Scientist: The target is the protein translation factor SUI1 homolog from Mesangiospermae: MSDLDSQVPSAFDPFAEANAEDSGAGAGSKNYVHVRVQQRNGRKSLTTVQGLKKEYSYNKILKDLKKEFCCNGTVVQDSELGQVIQLQGDQRKNVATFLVQAGLAKKESIKIHGF

The starting nanobody, numbered sequentially, is: QVQLVETGGGLVQPGGSLRLSCTASGFSSYSGLLYWVRQAPGKGLEWLSGIIVVIDLTSYARSVKGRFTISRDNAKNTLYLQMNSLQPDDTAVYFCVKENRGITSSSPILYWGQGTQVTVSS

Predicted structure:
Amino acid sequence: MSDLDSQVPSAFDPFAEANAEDSGAGAGSKNYVHVRVQQRNGRKSLTTVQGLKKEYSYNKILKDLKKEFCCNGTVVQDSELGQVIQLQGDQRKNVATFLVQAGLAKKESIKIHGF
Amino acid sequence: QVQLVETGGGLVQPGGSLRLSCTASGFSSYSGLLYWVRQAPGKGLEWLSGIIVVIDLTSYARSVKGRFTISRDNAKNTLYLQMNSLQPDDTAVYFCVKENRGITSSSPILYWGQGTQVTVSS
Repeated sequence: MSDLDSQVPSAFDPFAEANAEDSGAGAGSKNYVHVRVQQRNGRKSLTTVQGLKKEYSYNKILKDLKKEFCCNGTVVQDSELGQVIQLQGDQRKNVATFLVQAGLAKKESIKIHGF
Repeated sequence: QVQLVETGGGLVQPGGSLRLSCTASGFSSYSGLLYWVRQAPGKGLEWLSGIIVVIDLTSYARSVKGRFTISRDNAKNTLYLQMNSLQPDDTAVYFCVKENRGITSSSPILYWGQGTQVTVSS
């Protein structure tokens, strides 16, 4: 049987953002991924995801999100925010879990808004 | 249960090449964070290369950048490491690793293969 007890420490996270530093004082300007919900017409919700790294393929991320959550969605371009993923429904918890599990964002870098 | 099986190790001369394979089973897709690590005799674990599967974004340790190439085949649930220009200090047991991160967990869950021996010797 193979030895499964060896572990690579979390400090070996080579996909961490190059400018995402642990130092305080905002020197590293930690970029947050913002997950928001908004309510359209008083019934249906829309979840937006903003602040993923620019080098990521948002369309590939969207395809997997739509498949995993069985929901509609789109990528929109915002002049101030850049690319934003929009998903039908309140997908805040699902998105946060997905982003962490896929290695696209750290747990502590995700801000969830609109309880 | 998740299982990872490495193949493709062996004996090779300095300057030679090998391609390692890691086949996954026990989960519906080969997703998340996948990477290769090695352990040379008497040394600790060294991370070599990884991939964020969803977006096919790769990264390499400085020691292997330019010589090693990580890739995958989704249809076969297989991860590869192409190793070129091998030197004697590349001799090690090579492991493939799948890392699962949970939003509620403080530590990631790691799934390891059994390892495959690579020996670079004239």

All structures and binding outcomes here are computed predictions, not measurements.

The binder's Arg101, in CDR3, forms a salt bridge with target Asp13 and touches Val100. Is R101S an upgrade?

Colleague: No, it's a predicted downgrade, with no reliable pose. Serine probably lacks the reach and charge to pair with Asp13.

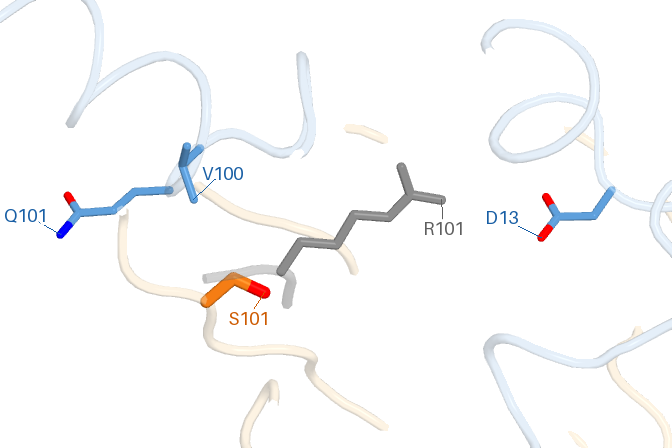
R101S near target Asp13, Val100 and Gln101, with the old side chain gray, the new one orange and target residues blue. In every panel, a dashed line is a polar contact in that particular model; some don't hold up in repeat predictions, and the text doesn't count them.

Scientist: Evaluate G50V, V54Y, G102F and T104K. In CDR2, Val54 contacts target Ile61, Asp64 and Phe98. The glycines graze target Phe15 and Val100 respectively, and Thr104 has no steady partner.

Colleague: A worse binder, as modelled. Its placement is uncertain, though larger side chains may crowd the interface.

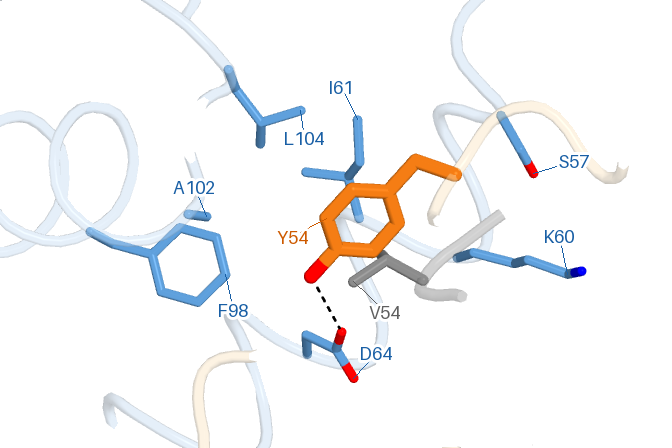
V54Y near target Ile61, Asp64 and Phe98.

Scientist: Do L33Y, Y35M, V54Y and I55N strengthen binding? In CDR1, Leu33 meets target Phe15 and Gly103, and Tyr35 brushes Val8. Beside binder Val54, Ile55 rests against target Tyr56, Ser57, Ile61 and Leu104.

Colleague: No, predicted binding weakens, and no clear pose emerges. Polar asparagine may suit that largely hydrophobic patch poorly.

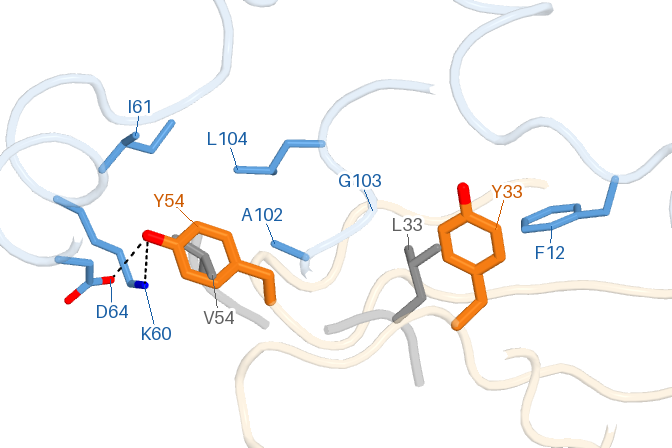
V54Y and L33Y near target Phe12, Ile61 and Gly103.

Scientist: How do I103Y, S105E, S106W and L110G affect the favourability of binding? In CDR3, Ile103 touches target Ala96 and makes a backbone hydrogen bond to Lys107. Leu110 meets target Val8, and the serines lack steady contacts.

Colleague: It's predicted to go down. Without a dependable pose, I can only suspect lost hydrophobic packing.

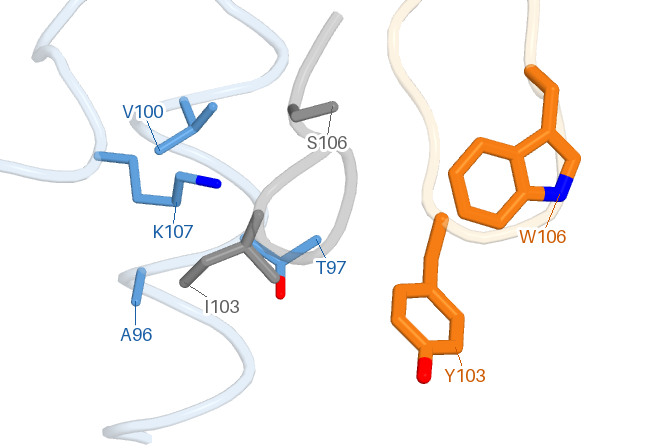
I103Y and S106W laid onto the earlier pose, near target Ala96 and Lys107.

Scientist: Ser31 in CDR1 has no steady target contact. Is S31K an upgrade?

Colleague: Yes, a predicted upgrade, and it becomes the current lead. Lysine forms a salt bridge with Asp64 on a target helix, probably helped by both its length and its positive charge.

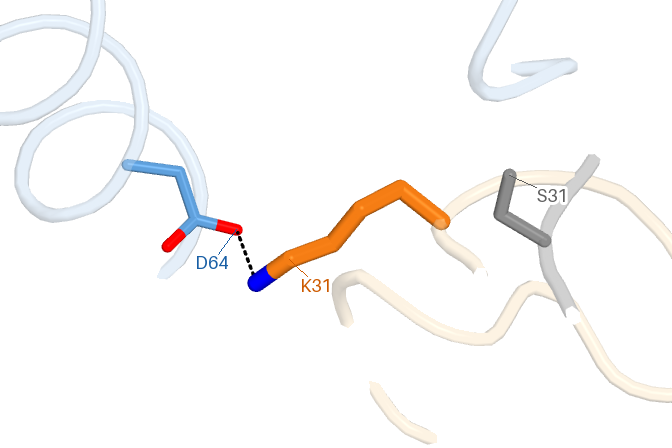
S31K near target Asp64.

Scientist: Evaluate S28T, Y30R, L57Y and N100E. Of the old residues, only Leu57 in CDR2 steadily touches the target, at Tyr56.

Colleague: A better binder in the predictions, so all four carry forward. Tyr57 spans target Glu55 and Tyr56, while the other three stay unengaged. Binder Lys31 switches from target Asp64 to Glu68 and adds packing against Phe98 and Gln101. Binder Val54 loses target Phe98, and binder Asp56 its bridge to Lys60. The broader ring and resettled lysine may explain the gain, but no replacement is isolated.

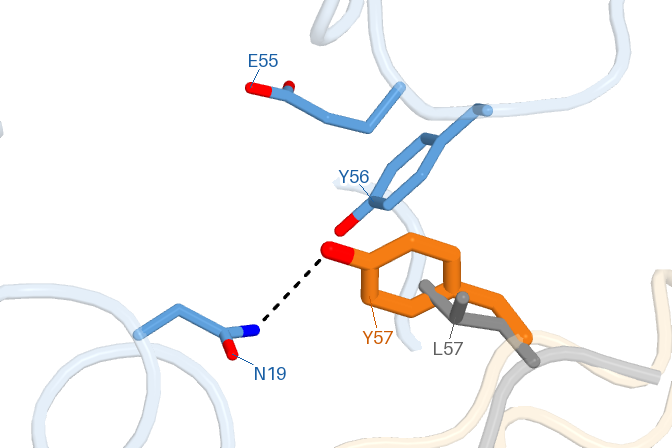
L57Y near target Asn19, Glu55 and Tyr56.

Scientist: Do I51V, V53I, G102Y and S106P strengthen binding? Binder Ile51 and Gly102 skim target Phe15 and Val100 respectively, while Val53 and Ser106 have no lasting partners.

Colleague: Yes, predicted binding strengthens, making this the current lead. Val51 still skims target Phe15, Tyr102 brushes Val100 and Gln101, and the other two remain unengaged. Binder Val54 loses target Leu104. These contacts don't explain the gain.

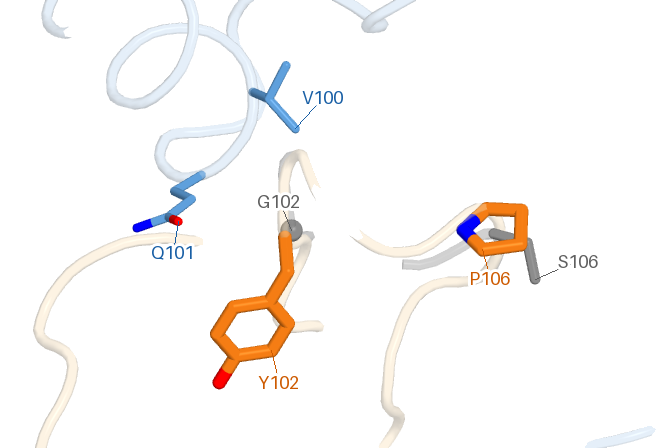
G102Y and S106P, with target Val100 and Gln101.

Scientist: Binder Ile55 now nestles among target Tyr56, Lys60, Ile61 and Leu104, with a backbone hydrogen bond to Lys60. How does I55S affect favourability?

Colleague: It drops in the model. Serine keeps only Tyr56 and Ile61. Binder Asp56 regains its bridge to target Lys60, but Ile103 loses its bond to target Lys107. Serine seems too small and polar for this patch.

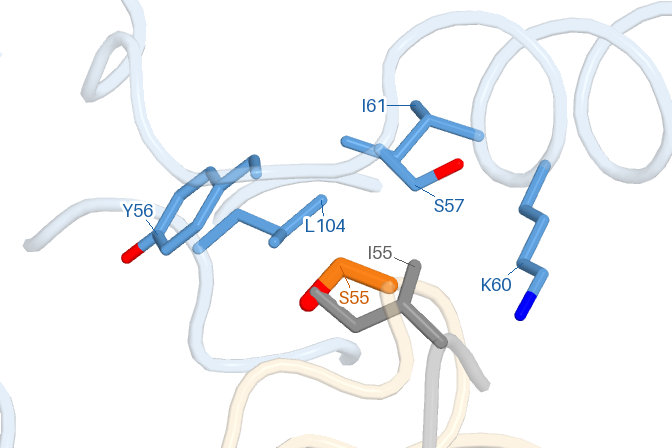
I55S near target Tyr56, Lys60, Ile61 and Leu104.

Scientist: Are K31R, L33Y, Y35M and I103D an upgrade? Binder Lys31 pairs with target Glu68, Leu33 meets Phe15, and Tyr35 grazes Val8. Ile103 covers target Ala96, Thr97, Val100 and Lys107.

Colleague: No, a large predicted downgrade, with a shifted pose. Arg31 hardly reaches target Glu68, Tyr33 meets Pro14 and Lys93, Met35 finds Phe12, and Asp103 disengages. Putting charge on a largely nonpolar patch plausibly contributes.

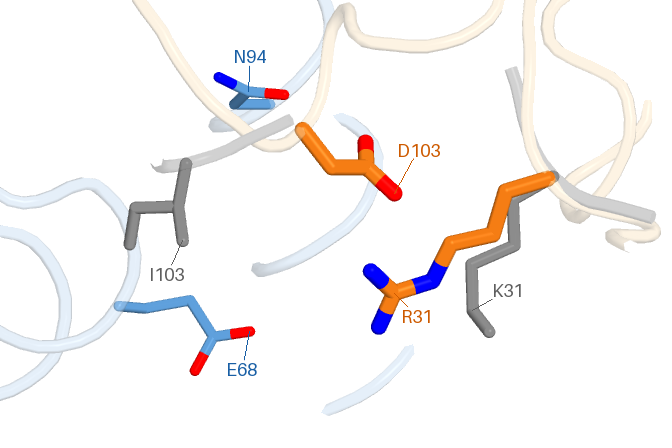
I103D and K31R with target Glu68 and Asn94, the old binder laid onto the new pose.

Scientist: Evaluate I55H, replacing the isoleucine held by target Tyr56, Lys60, Ile61 and Leu104.

Colleague: A far worse binder, by prediction. Histidine keeps those neighbours and hydrogen-bonds to the backbone of target Ser57, but loses the bond to Lys60. Isoleucine's shape and hydrophobicity may matter more than simply touching the patch.

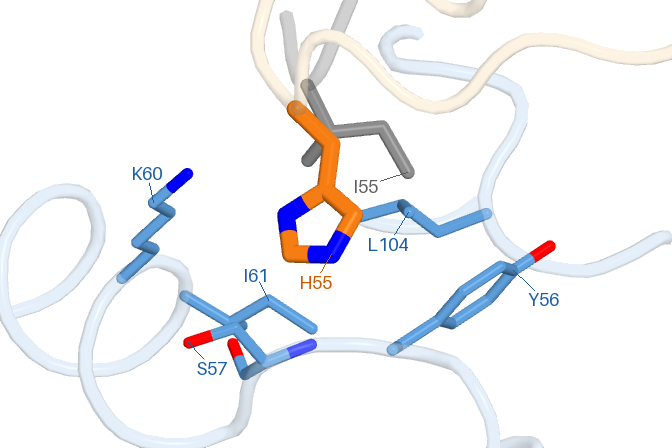
I55H near target Tyr56, Ser57, Lys60 and Ile61.

Scientist: Do G32I, L33F, V54A and L110G strengthen binding? Binder Gly32 bonds backbone to backbone with target Gln101. Leu33 touches target Phe15, Val54 touches Ala102, and Leu110 meets Asp5 and Val8.

Colleague: No, computed binding is much weaker, in a different pose. Ala54 contacts target Phe98 and Ala102, but the others lose their partners. Bulk at position 32 may prevent the close backbone approach.

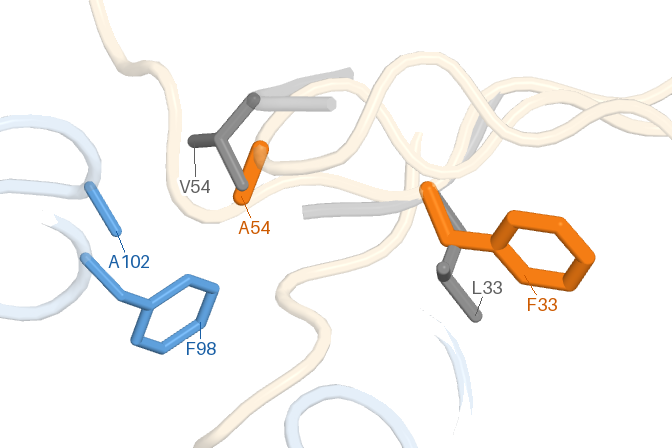
V54A and L33F with target Phe98 and Ala102, the old binder laid onto the new pose.

Scientist: How does favourability respond to Y35F, V51Y, I55Q and S59I? Binder Tyr35 grazes target Val8, Val51 grazes Phe15, Ser59 rests on Phe15, and Ile55 fills its hydrophobic patch.

Colleague: It's predicted to fall. Phe35 gains target Phe12 and Pro14, Ile59 adds Ala18, and Tyr51 has no steady partner. Gln55 hydrogen-bonds to target Ser57 and Lys60 but loses Ile61 and Leu104, which may outweigh the gains.

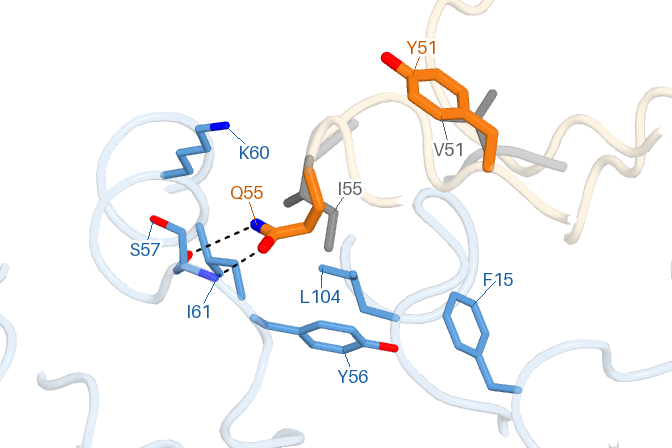
I55Q and V51Y near target Phe15, Ser57 and Ile61.

Scientist: Are V51I, Y57E, R101Y and L110K an upgrade? The old residues respectively touch target Phe15 lightly, Glu55 and Tyr56, Asp13 and Val100, and Asp5 and Val8.

Colleague: No, a modelled downgrade. Tyr101 lies against target Val100, Gln101 and Gly103 without the Asp13 bridge. Glu57 keeps only target Tyr56, Lys110 loosens, and Ile51 disengages. Losing the bridge probably contributes, as with R101S.

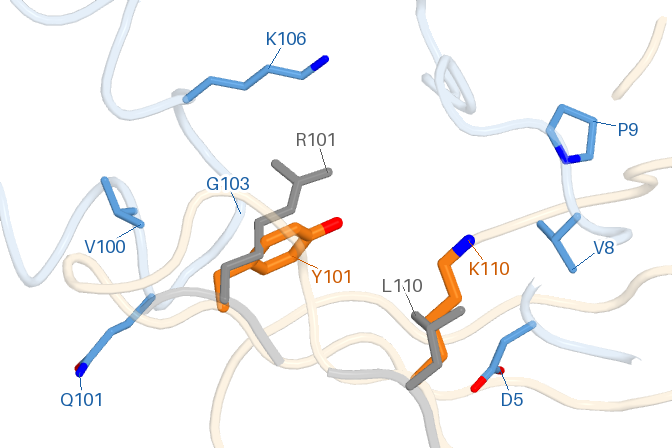
R101Y and L110K near target Asp5, Val8 and Val100.

Scientist: Evaluate L33F, V54L, T58E and Y102W. Binder Leu33 meets target Phe15, Val54 meets Ala102, Tyr102 skims Val100 and Gln101, and Thr58 is unengaged.

Colleague: Equivalent in predicted binding, so the current lead stays. Phe33 adds target Gly103, Leu54 adds Asp64 and Phe98, and Trp102 leans on Gln101, while Glu58 stays free. Extra contacts evidently needn't help.

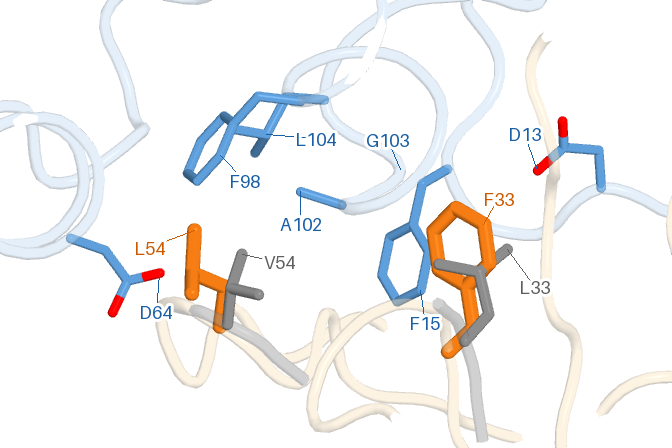
V54L and L33F near target Phe15, Asp64, Phe98 and Gly103.

Scientist: Asp56 in CDR2 only just reaches target Lys60. Does D56G strengthen binding?

Colleague: No, predicted binding stays about the same, and aspartate is kept. Glycine gives up that contact, which was probably worth little.

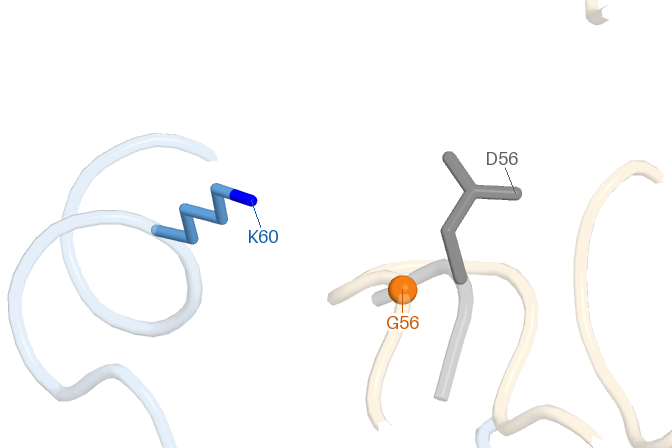
D56G near target Lys60.

Scientist: How do K31R, Y35S, Y57R and S59K affect favourability? Binder Lys31 bridges to target Glu68, Tyr35 grazes Val8, Tyr57 covers Glu55 and Tyr56, and Ser59 meets Phe15.

Colleague: It falls sharply in the model, and the pose shifts. Arg31 keeps the bridge and Ser35 brushes target Pro14, but Arg57 loses Tyr56. Lys59 leaves target Phe15 for Ala18, Asn19 and Asp22, and approaches target Lys53. Lost aromatic packing and charge repulsion are plausible causes.

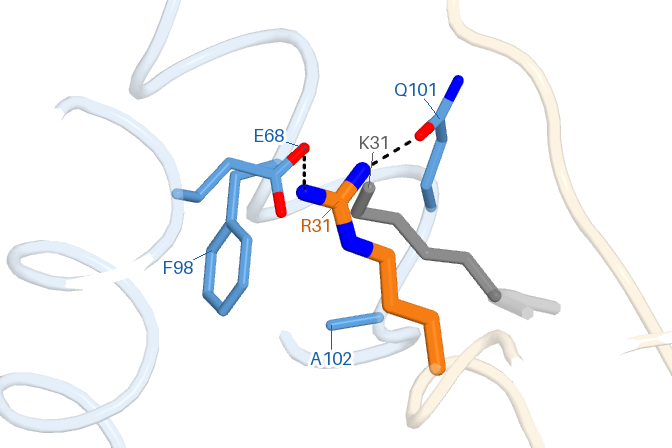
K31R near target Glu68, Phe98, Gln101 and Ala102.

Scientist: Are I55F, T58R, R101S and Y102F an upgrade? Binder Ile55 occupies its patch, Thr58 is free, Arg101 pairs with target Asp13, and Tyr102 skims target Val100 and Gln101.

Colleague: No, a steep predicted downgrade. Phe55 loses target Ile61 and the Lys60 bond, Ser101 keeps only Val100, and Phe102 meets Gln101, while Arg58 stays free. Disturbing both 55 and 101 probably compounds the damage.

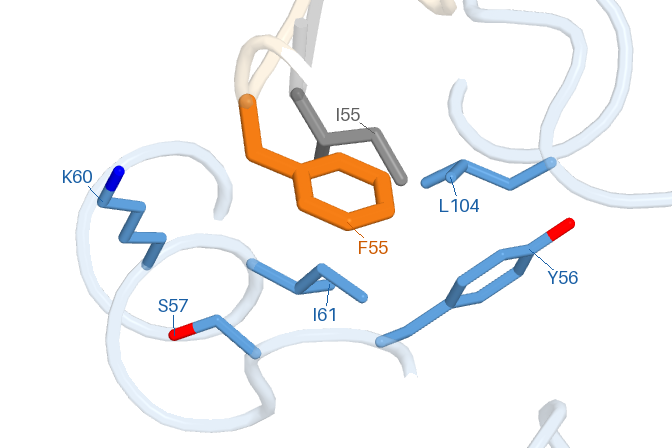
I55F near target Tyr56, Lys60, Ile61 and Leu104.

Scientist: Evaluate V51L, Y57K, S59L and I103K. Binder Val51 and Ser59 border target Phe15, Tyr57 covers Glu55 and Tyr56, and Ile103 sits on the patch around target Val100.

Colleague: A much worse binder, as computed. Leu59 retains target Phe15 while Leu51 disengages. Lys57 keeps only target Glu55, and Lys103 only Thr97. The lysines seem unable to replace the lost packing.

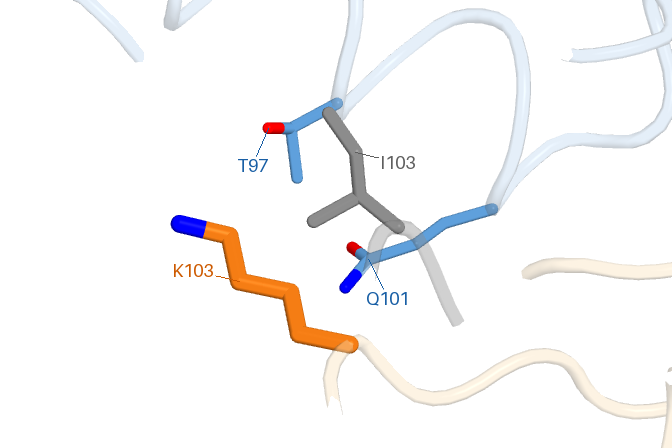
I103K near target Thr97 and Gln101, the old binder laid onto the new pose.

Scientist: Do I52L, I55L, Y57R and L110A strengthen binding? Binder Ile52 contacts target Phe15, Tyr56 and Leu104. Ile55 and Tyr57 also meet target Tyr56, and Leu110 meets Asp5 and Val8.

Colleague: No, predicted binding is far weaker. With no trustworthy pose, disrupted packing around target Tyr56 is only a guess.

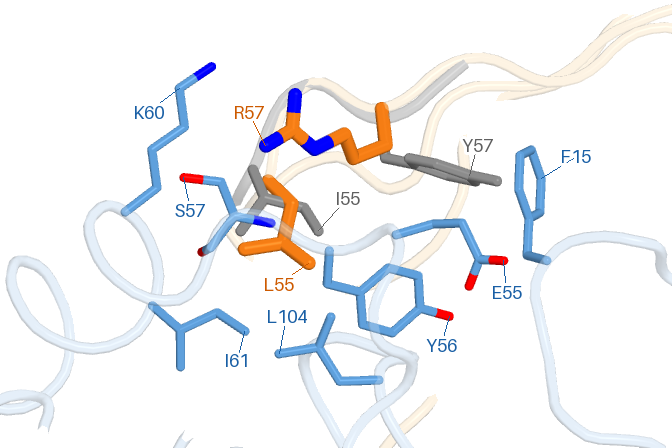
I55L and Y57R laid onto the earlier pose, near target Glu55, Tyr56 and Ile61.

Scientist: Which design is best overall?

Colleague: The one carrying S28T, Y30R, S31K, I51V, V53I, L57Y, N100E, G102Y and S106P. Its predicted binding is far better than the starting design's, with moderate confidence in the interface: QVQLVETGGGLVQPGGSLRLSCTASGFTSRKGLLYWVRQAPGKGLEWLSGVIIVIDYTSYARSVKGRFTISRDNAKNTLYLQMNSLQPDDTAVYFCVKEERYITSPSPILYWGQGTQVTVSS

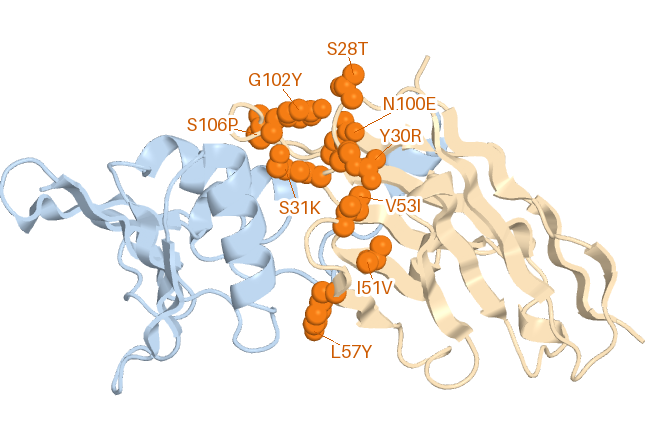
The final complex, target pale blue and binder pale orange, with changed side chains as orange spheres.

Scientist: What does this target want from a binder?

Colleague: Single replacements give the clearest evidence. The predictions favor lysine at binder position 31 near target Asp64 and Glu68, isoleucine at 55 against target Ile61 and Leu104, and arginine at 101 opposite target Asp13.

Combined variants suggest keeping an aromatic at 57, glycine at 32, and aliphatic side chains at 52, 103 and 110. Framework residues Leu45, Trp47, Phe95 and Trp112 cover the target's N-terminal stretch, though none is varied. Binder position 56 tolerates glycine, and 33, 54, 58 and 102 accept some change.

The predictions disfavor polar or aromatic replacements at 55 and losing the charge at 101. Less certainly, they argue against charged residues at 57 or 103 and shrinking 110.